Scientist: The target is the molybdopterin synthase sulfur carrier subunit from Saccharibacter: MMRITLEYFAQLRDLAGCTREERDIDAISLGTLYEQVRRDYQFPLERDQLRVAVNDAFASWDEAPHEGDMVVFIPPVTGG

The starting antibody Fv is: VH: EVQLQQSGAELVKPGASVKLSCTASGFTFTFSFIHWVKQRPEQGLEWIGRILVDYGDAKYDPKFQGKATITADTSSNTAYLQLSSLTSEDTAVYYCARVDEEEYWGQGTTLTVSS VL: DIVLTQSQKFMSTSVGDRVSVTCKASQNVARHLAWYQQKPGQSPKALIYSASSRYSGVPDRFTGSGSGTDFTLTISNVQSEDLAEYFCQQNLGNTRTFGGGTKLEIK

Structure prediction before any mutation:
Amino acid sequence: MMRITLEYFAQLRDLAGCTREERDIDAISLGTLYEQVRRDYQFPLERDQLRVAVNDAFASWDEAPHEGDMVVFIPPVTGG
Amino acid sequence: EVQLQQSGAELVKPGASVKLSCTASGFTFTFSFIHWVKQRPEQGLEWIGRILVDYGDAKYDPKFQGKATITADTSSNTAYLQLSSLTSEDTAVYYCARVDEEEYWGQGTTLTVSS
Amino acid sequence: DIVLTQSQKFMSTSVGDRVSVTCKASQNVARHLAWYQQKPGQSPKALIYSASSRYSGVPDRFTGSGSGTDFTLTISNVQSEDLAEYFCQQNLGNTRTFGGGTKLEIK
């Protein structure tokens, strides 16, 4: 188990009901993490419709987070 | 190819403000983290902060809170660093960098604060 | 604040040698440690991310190692173009700090 911080923007923040939360997760990919979170909050966006960032740098969905990481799912800006 | 072109050298007086620019070319700069870094010869590199461009979401190292303001203009593909209440301690080279799976650095802007 | 200490400010070596640049973090940063090279008159260039992963185009003679608080950049078979200052950087969470730098001279 590792502890990470998740940060949400725009529609994802609204759907999650928070800007930021902490989770304890197993050693999984960012893609697998997103699918778990997507299911929890019923996010409508698929991975190819947004990007993931770790510690203020964009990352690949195939990477895994580590203890203390800040993971941010970044949807497109509405209207663009 | 992505390039970051920074504005030219500045000579300013203590107490003034300055706004440095960093323009992306070769592609639009949506979904970018633009970071700013200060370098002085004897003090090395200092991270100032970064902006998530599309959301205008800026974060700063506590040392630069109140000193630095980072903004971006997506219509011109330009990020800005504004420094206020300038002192001799602000004399430095300032770099912008786009941080992604790869890193792109601008060429740096020399700021000289002199009476 | 996470402070990174590069205890060697200045190192001198010869072509073909192996050198190690060290970086100590004031607290555990796991593997969130990068290495940068800055040649005279140039912008910094990223060499290593996540403690040990090389960026594209970085020669394999540059090796990063360590985790937690103690990190090393090893340059094997040093070349004359490796004349530069080397900085470590931590990027845990949403903060970033740099080490003070290590200047490597060759000859």
């Amino acid at each position: 188990m590792m502890r990470i911080t998740l940060e949400y923007f725009a529609q994802l923040r609204d759907l999650a009901g928070c800007t930021r939360e902490e989770r304890d997760i197993d050693a999984i990919s960012l893609g697998t993490l997103y699918e778990q979170v997507r299911r929890d909050y019923q996010f409508p966006l698929e991975r190819d419709q947004l990007r993931v960032a770790v510690n203020d740098a964009f990352a690949s969905w195939d990477e895994a987070p580590h203890e203390g990481d800040m993971v941010v799912f970044i949807p497109p800006v509405t209207g663009g | 190819e992505v390039q970051l072109q920074q504005s030219g050298a500045e000579l300013v007086k203590p107490g003034a403000s300055v706004k440095l620019s960093c323009t992306a070319s070769g592609f639009t700069f949506t979904f970018s983290f633009i970071h700013w870094v200060k370098q002085r010869p004897e003090q090395g590199l200092e991270w100032i902060g970064r902006i998530l461009v599309d959301y205008g979401d800026a974060k700063y190292d506590p040392k630069f809170q109140g000193k630095a303001t980072i903004t971006a203009d997506t219509s011109s593909n330009t990020a800005y660093l504004q420094l206020s209440s300038l002192t001799s301690e602000d004399t430095a080279v300032y770099y912008c960098a786009r941080v992604d799976e790869e890193e792109y650095w601008g060429q740096g802007t020399t700021l000289t604060v002199s009476s | 604040d996470i402070v990174l200490t590069q205890s060697q400010k200045f190192m001198s070596t010869s072509v073909g040698d192996r050198v190690s640049v060290t970086c100590k973090a004031s607290q555990n940063v796991a593997r969130h440690l990068a290495w940068y090279q800055q040649k005279p008159g140039q912008s910094p260039k990223a060499l290593i991310y996540s403690a040990s992963s090389r960026y594209s185009g970085v020669p394999d003679r540059f090796t990063g190692s360590g985790s937690g608080t103690d990190f090393t950049l090893t340059i094997s078979n040093v070349q004359s173009e490796d004349l530069a200052e080397y900085f470590c950087q931590q990027n845990l969470g949403n903060t970033r700090t740099f080490g003070g730098g290590t200047k490597l001279e060759i000859k």

Where do they meet?

Colleague: VH covers a hydrophobic patch of target Phe9, Phe58, Ile74 and Pro75, with salt bridges to nearby Glu7, Arg51 and Asp56. VL reaches target Asn55, Asp69 and Met70. Numbering is sequential along each chain, and binder residues carry VH or VL. All structures and outcomes here are computed predictions, not measurements.

Scientist: The first round swaps VH leucine 52 to glutamate and VH lysine 59 to isoleucine. Is this variant expected to bind less well than the starting baseline?

Colleague: Yes, it is predicted to bind far less well. VH Leu52 rests against target Phe9 and Ile74, and VH Lys59 pairs with Glu7. The variant has no reliable pose, so its contacts are unknown, but a charge in that oily patch is plausibly costly.

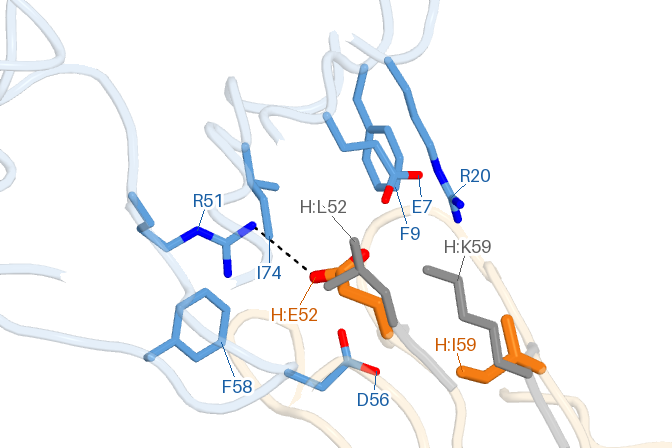
VH leucine 52 to glutamate and lysine 59 to isoleucine near target Glu7, Phe9 and Ile74, with old side chains gray, new ones orange and target residues blue. Here and below, any dashes link polar atoms that lie close in one sampled model; a bond that most other predictions lack is treated as absent in the text.

Scientist: Do VH phenylalanine 31 to tryptophan and VH lysine 59 to alanine make a stronger or weaker binder in the prediction?

Colleague: Neither, the prediction is about level, and the baseline stays. VH Trp31 gives up target Phe58, Ile74 and Pro75, keeps Arg51 and Pro76, and adds Leu50 and a backbone hydrogen bond to Arg51. VH Ala59 loses the Glu7 bridge, which is apparently dispensable or compensated for.

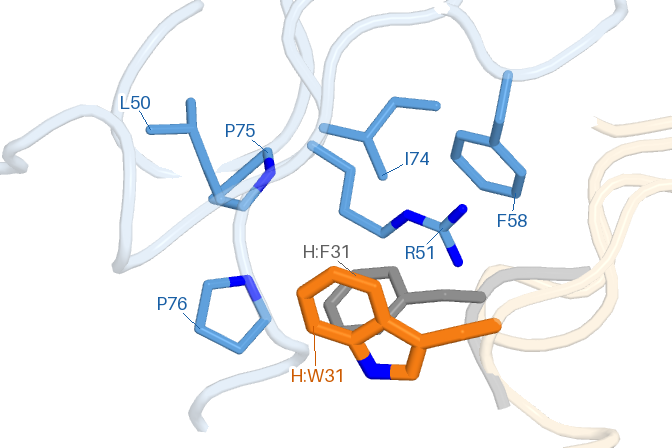
VH phenylalanine 31 to tryptophan near target Leu50, Arg51 and Pro76.

Scientist: Do VL histidine 32 to tyrosine and VL asparagine 94 to threonine leave modelled affinity intact?

Colleague: Predicted affinity actually increases, making this the baseline. VL Tyr32 keeps the hydrogen bond to target Asp69, leans against that residue and also bonds to His66. VL residue 94 touches Met70 either way. Tyrosine's longer reach may outweigh bonds lost elsewhere to Asn55 and Asp56, though the swaps share the credit.

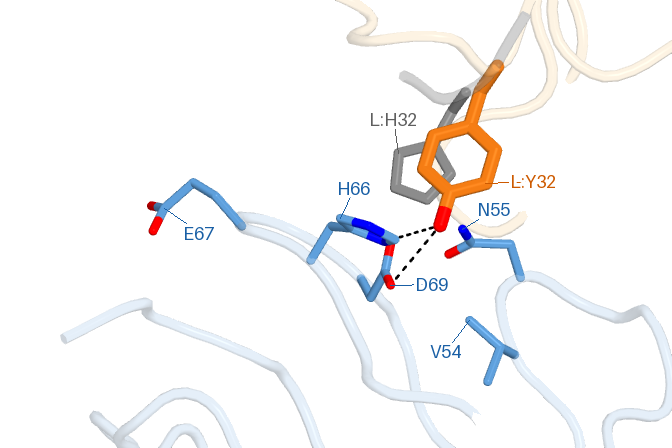
VL histidine 32 to tyrosine near target His66 and Asp69.

Scientist: Is poorer binding expected with VL alanine 30 to histidine and VL leucine 92 to glycine?

Colleague: No, much better binding is predicted, and both carry forward. VL Ala30 has no consistent partner, whereas VL His30 lies against target His66. VL Leu92 only grazes the target, so its side chain seems easy to spare. VL Asn91 regains a backbone bond to Asn55 as VL Gly93 loses one, and VH Lys59 gains a bridge to Asp56.

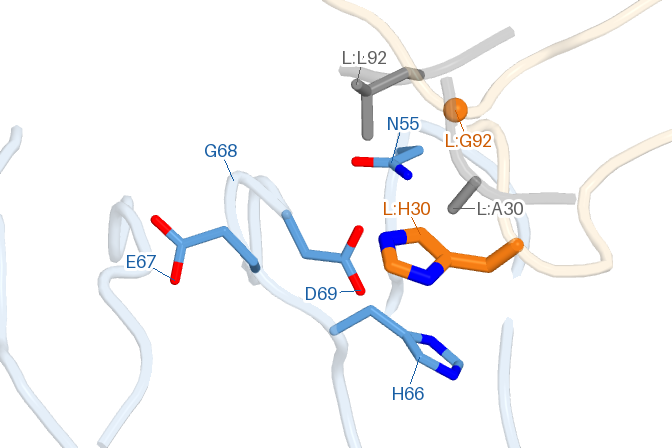
VL alanine 30 to histidine and leucine 92 to glycine near target Asn55, His66 and Glu67.

Scientist: Stronger or weaker with VH aspartate 54 to lysine and VL tyrosine 32 to tryptophan?

Colleague: Far weaker in the prediction, so neither stays. VL Trp32 reaches target Val54 and Glu63 and holds Asp69, but loses His66. VH residue 54 is peripheral either way, yet neighboring VH Tyr55 loses Ile74 and Pro75. Either disturbance could be responsible.

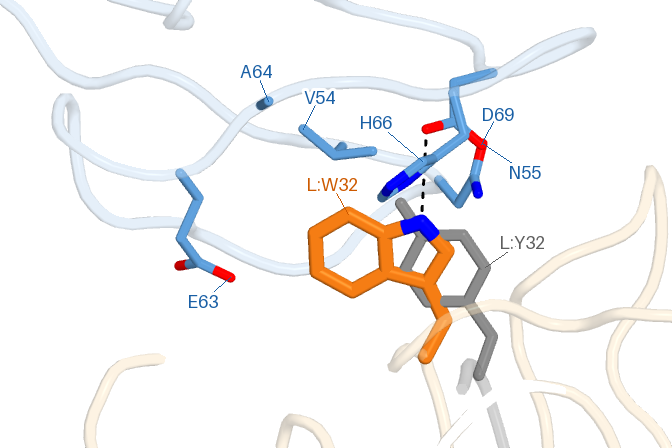
VL tyrosine 32 to tryptophan near target Val54, Glu63, His66 and Asp69.

Scientist: Does computed affinity survive VH leucine 52 to tryptophan and VH aspartate 57 to alanine?

Colleague: No, predicted affinity drops sharply. VH Trp52 adds target Val72 to Phe9 and Ile74, and VH Ala57 still touches Phe9 while removing a like charge near Glu7. But VH Tyr55 loses its packing with Ile74 and Pro75, and the Glu7 bridge goes. The bulky ring may displace its neighbors.

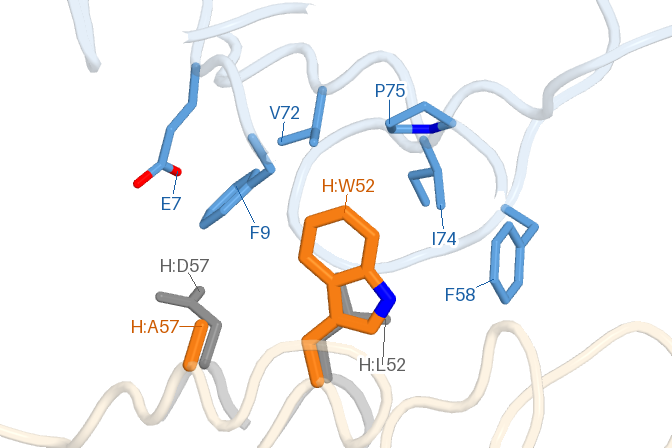
VH leucine 52 to tryptophan and aspartate 57 to alanine near target Glu7, Phe9, Val72 and Ile74.

Scientist: Would VL histidine 30 to glycine be expected to weaken binding?

Colleague: Yes, a large loss is expected. Glycine has no side chain to meet target His66, and may also loosen the loop. This lone swap suggests that VL His30 supplies much of the earlier paired gain.

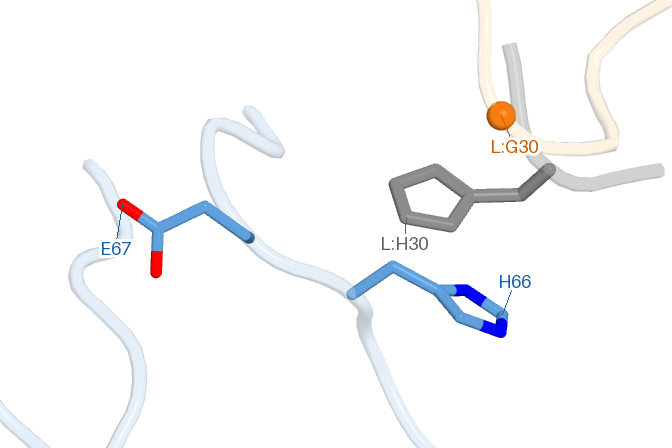
VL histidine 30 to glycine near target His66 and Glu67.

Scientist: Which way does modelled binding move with VH aspartate 100 to glycine and VL tyrosine 32 to arginine?

Colleague: It is predicted to weaken. VL Arg32 forms salt bridges with target Glu63 and Asp69 but leaves His66, while VH Gly100 forfeits the bridge to Arg51. The new charge pairs apparently fail to repay those losses.

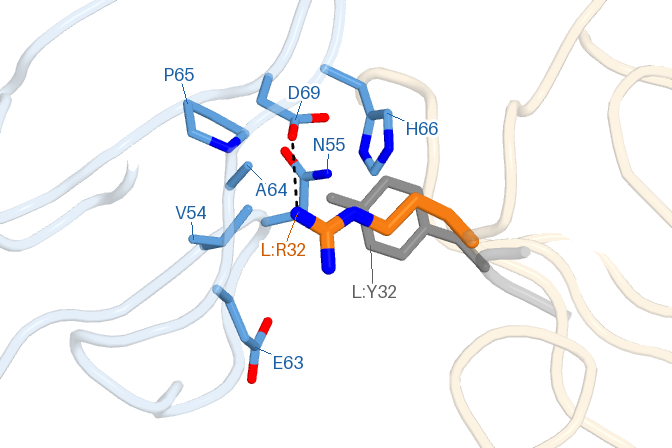
VL tyrosine 32 to arginine near target Glu63, His66 and Asp69.

Scientist: Is predicted affinity preserved with VH aspartate 54 to glycine and VH tyrosine 55 to lysine?

Colleague: No, computed affinity falls steeply. VH Asp54 has little contact to lose, but VH Tyr55 spans target Phe9, Ala10, Ile74, Pro75 and Val77. Lysine keeps only Phe9 of these and pairs with Glu7, while VH Phe31 slips off Arg51 and Phe58. A flexible, charged chain seems a poor substitute for that broad ring.

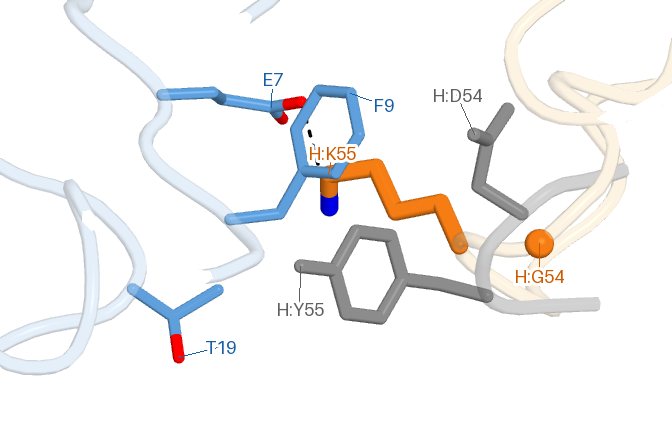
VH tyrosine 55 to lysine and aspartate 54 to glycine near target Glu7 and Phe9, with the old binder overlaid on the new pose.

Scientist: Would VH phenylalanine 31 to glutamate and VH aspartate 57 to asparagine be expected to weaken binding?

Colleague: Yes, the variant is predicted to bind less well. VH Phe31 nestles among target Arg51, Phe58, Ile74, Pro75 and Pro76, whereas glutamate merely brushes Arg51 and Phe58. VH Asn57 keeps Phe9, but VH Lys59 loses Glu7. Lost hydrophobic cover is a likely cause.

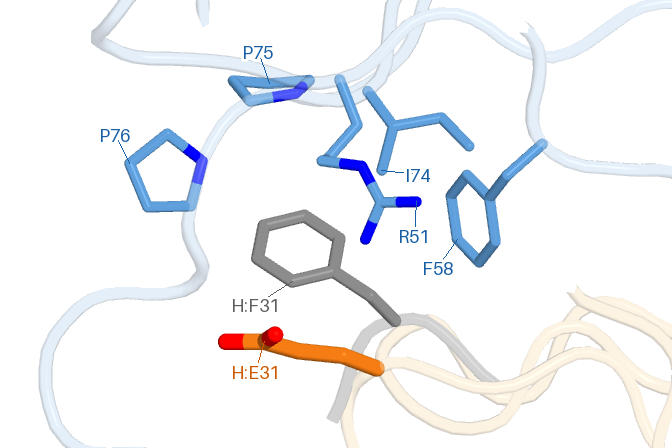
VH phenylalanine 31 to glutamate near target Arg51, Phe58, Ile74 and Pro76.

Scientist: Do VL histidine 30 to tyrosine and VL tyrosine 32 to arginine strengthen or weaken the binder?

Colleague: They are predicted to weaken it. VL Tyr30 still meets target His66, and VL Arg32 bonds to His66 and bridges to Asp69. However, the ring packing at VL position 32 disappears, as does the VH bridge to Glu7. Both arginine variants suggest that charge cannot replace that ring, though neither isolates it.

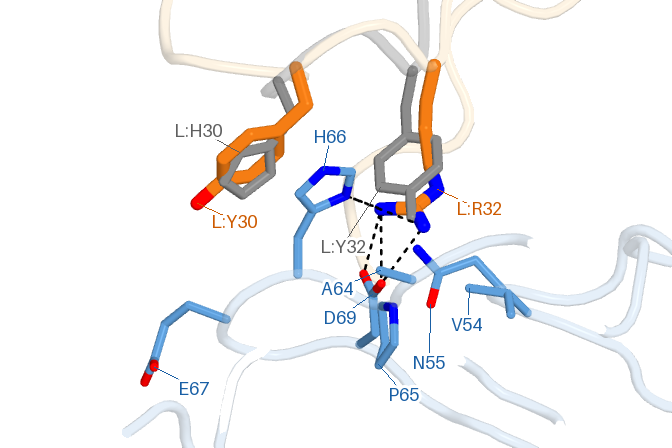
VL histidine 30 to tyrosine and tyrosine 32 to arginine near target His66 and Asp69.

Scientist: Does predicted affinity hold with VH arginine 50 to tyrosine and VH leucine 52 to phenylalanine?

Colleague: No, modelled affinity drops a long way. VH Tyr50 reduces the salt bridge with target Asp56 to a hydrogen bond. VH Phe52 keeps Phe9 and Ile74, but VH Phe31 loses Phe58, and VH Tyr55 loses Ile74 and its bond to Pro75. Lost charge pairing and crowding are both plausible.

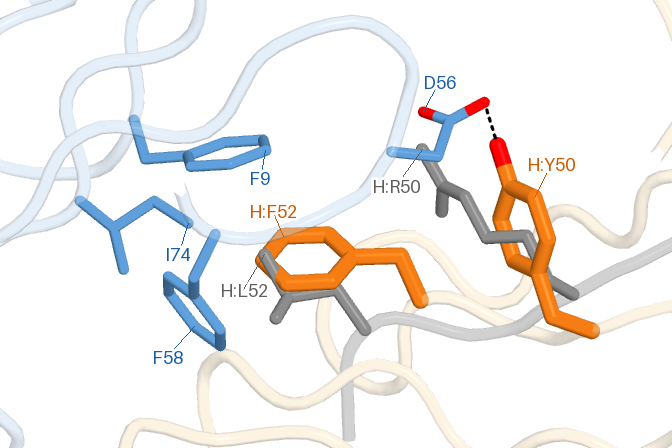
VH arginine 50 to tyrosine and leucine 52 to phenylalanine near target Phe9, Asp56 and Ile74.

Scientist: Is a poorer binder expected from VH aspartate 57 to glutamate and VL tyrosine 32 to aspartate?

Colleague: Yes, a much poorer one is expected. VL Asp32 keeps a bond to target His66 but loses the ring and puts negative charge beside Asp69, which probably repels it. VH Glu57 still touches Phe9, while the Glu7 bridge and VH Tyr55's packing with Pro75 go.

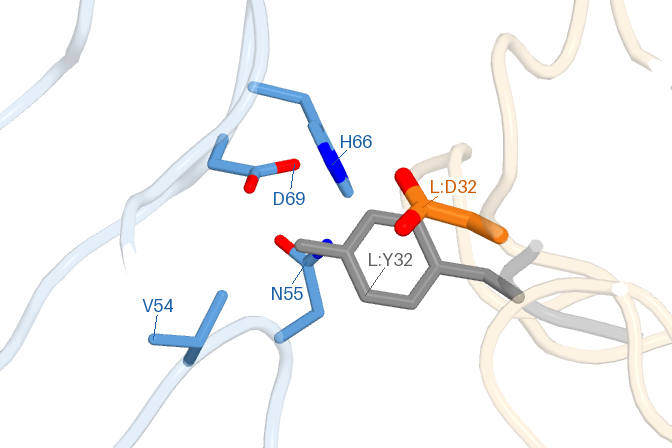
VL tyrosine 32 to aspartate near target His66 and Asp69.

Scientist: Stronger or weaker with VH aspartate 57 to phenylalanine and VH lysine 59 to tyrosine?

Colleague: Much weaker, by prediction. VH Phe57 keeps target Phe9, but VH Tyr59 abandons the bridges to Glu7 and Asp56 and only skims Arg20. Since alanine at VH position 59 is tolerated in an earlier pair, lost charge may not fully explain this.

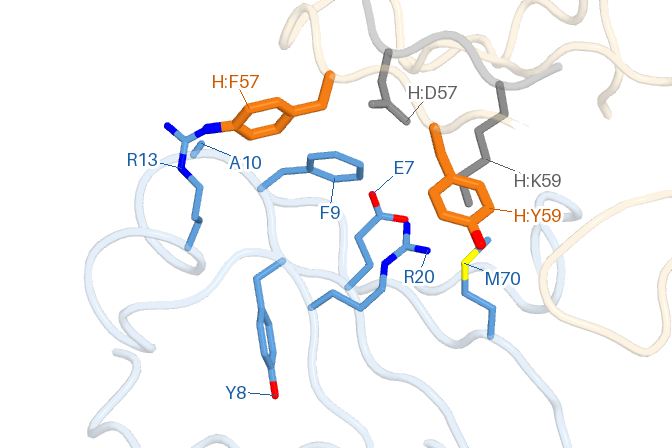
VH aspartate 57 to phenylalanine and lysine 59 to tyrosine near target Glu7, Phe9 and Arg20.

Scientist: Does VL glycine 93 to threonine leave computed affinity intact?

Colleague: Predicted affinity rises, and this becomes the baseline. VL Gly93 has no lasting contact, and threonine only grazes target Asn55. Around it, VL Gly92 gains a backbone bond to Asn55, VL Thr94 settles against Asn55 and VL Tyr32 reaches Val54, although VH Lys59 loses Asp56. Threonine may steady the loop by restricting its backbone.

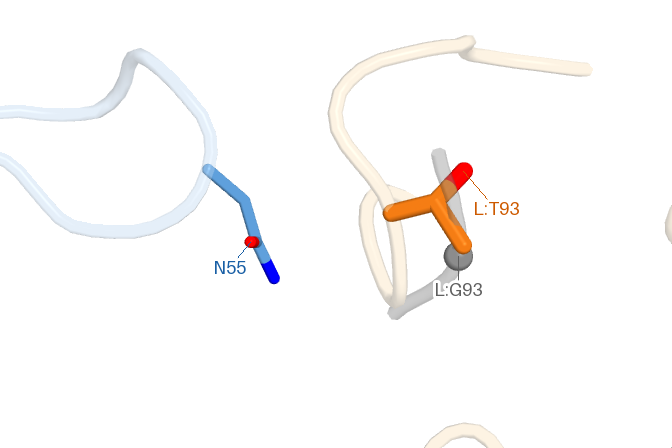
VL glycine 93 to threonine near target Asn55.

Scientist: Would the VH tyrosine 55 to phenylalanine variant be expected to bind less well?

Colleague: No, comparable binding is predicted, and the baseline keeps tyrosine. The hydrogen bond to the backbone of target Pro75 goes, but the ring still covers Phe9, Ala10, Pro75 and Val77. The ring apparently matters more than its hydroxyl.

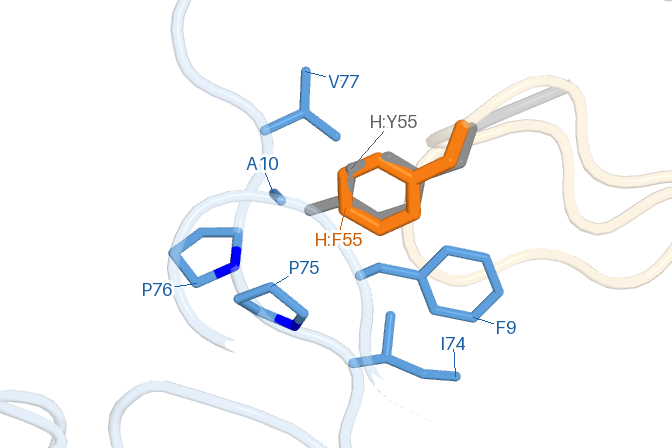
VH tyrosine 55 to phenylalanine near target Phe9, Ala10, Pro75 and Val77.

Scientist: Which design is best overall?

Colleague: The one with VL His30, Tyr32, Gly92, Thr93 and Thr94 and an unchanged VH. It is predicted to bind far better than the start, with a confidently modelled interface: VH: EVQLQQSGAELVKPGASVKLSCTASGFTFTFSFIHWVKQRPEQGLEWIGRILVDYGDAKYDPKFQGKATITADTSSNTAYLQLSSLTSEDTAVYYCARVDEEEYWGQGTTLTVSS VL: DIVLTQSQKFMSTSVGDRVSVTCKASQNVHRYLAWYQQKPGQSPKALIYSASSRYSGVPDRFTGSGSGTDFTLTISNVQSEDLAEYFCQQNGTTTRTFGGGTKLEIK

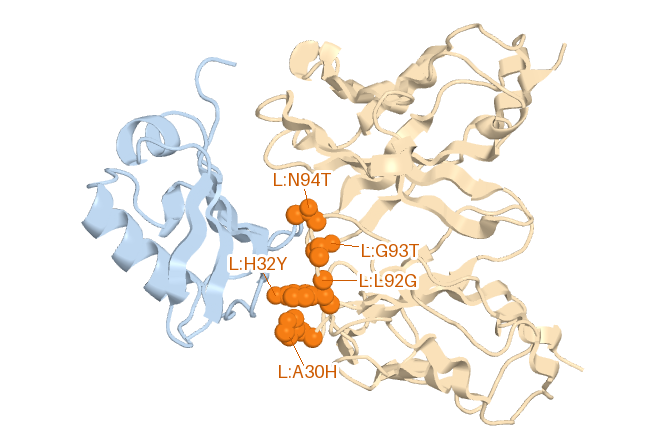
The final complex, with the target pale blue, the binder pale orange and side chains that differ from the start as orange spheres.

Scientist: So what does this target want from a binder?

Colleague: The predictions favor hydrophobic cover over target Phe9, Phe58, Ile74 and Pro75, with aromatic rings at VH positions 31, 33 and 55 and a modest leucine at VH position 52. Alongside, they favor keeping VH Arg50 against Asp56 and VH Asp100 against Arg51, while the Glu7 bridge looks less essential.

They also favor VL His30 against target His66, and VL Tyr32 offering both a ring and hydrogen bonds to His66 and Asp69. Near Asn55, they favor VL Gly92, Thr93 and Thr94, in a loop that hydrogen bonds through its backbone.

They disfavor stripping the side chain from VL position 30. With less certainty, because the swaps come in pairs, they also disfavor charges at VH positions 31, 52 and 55, large rings at VH position 52, aromatics at both VH positions 57 and 59, and tryptophan or a charge at VL position 32.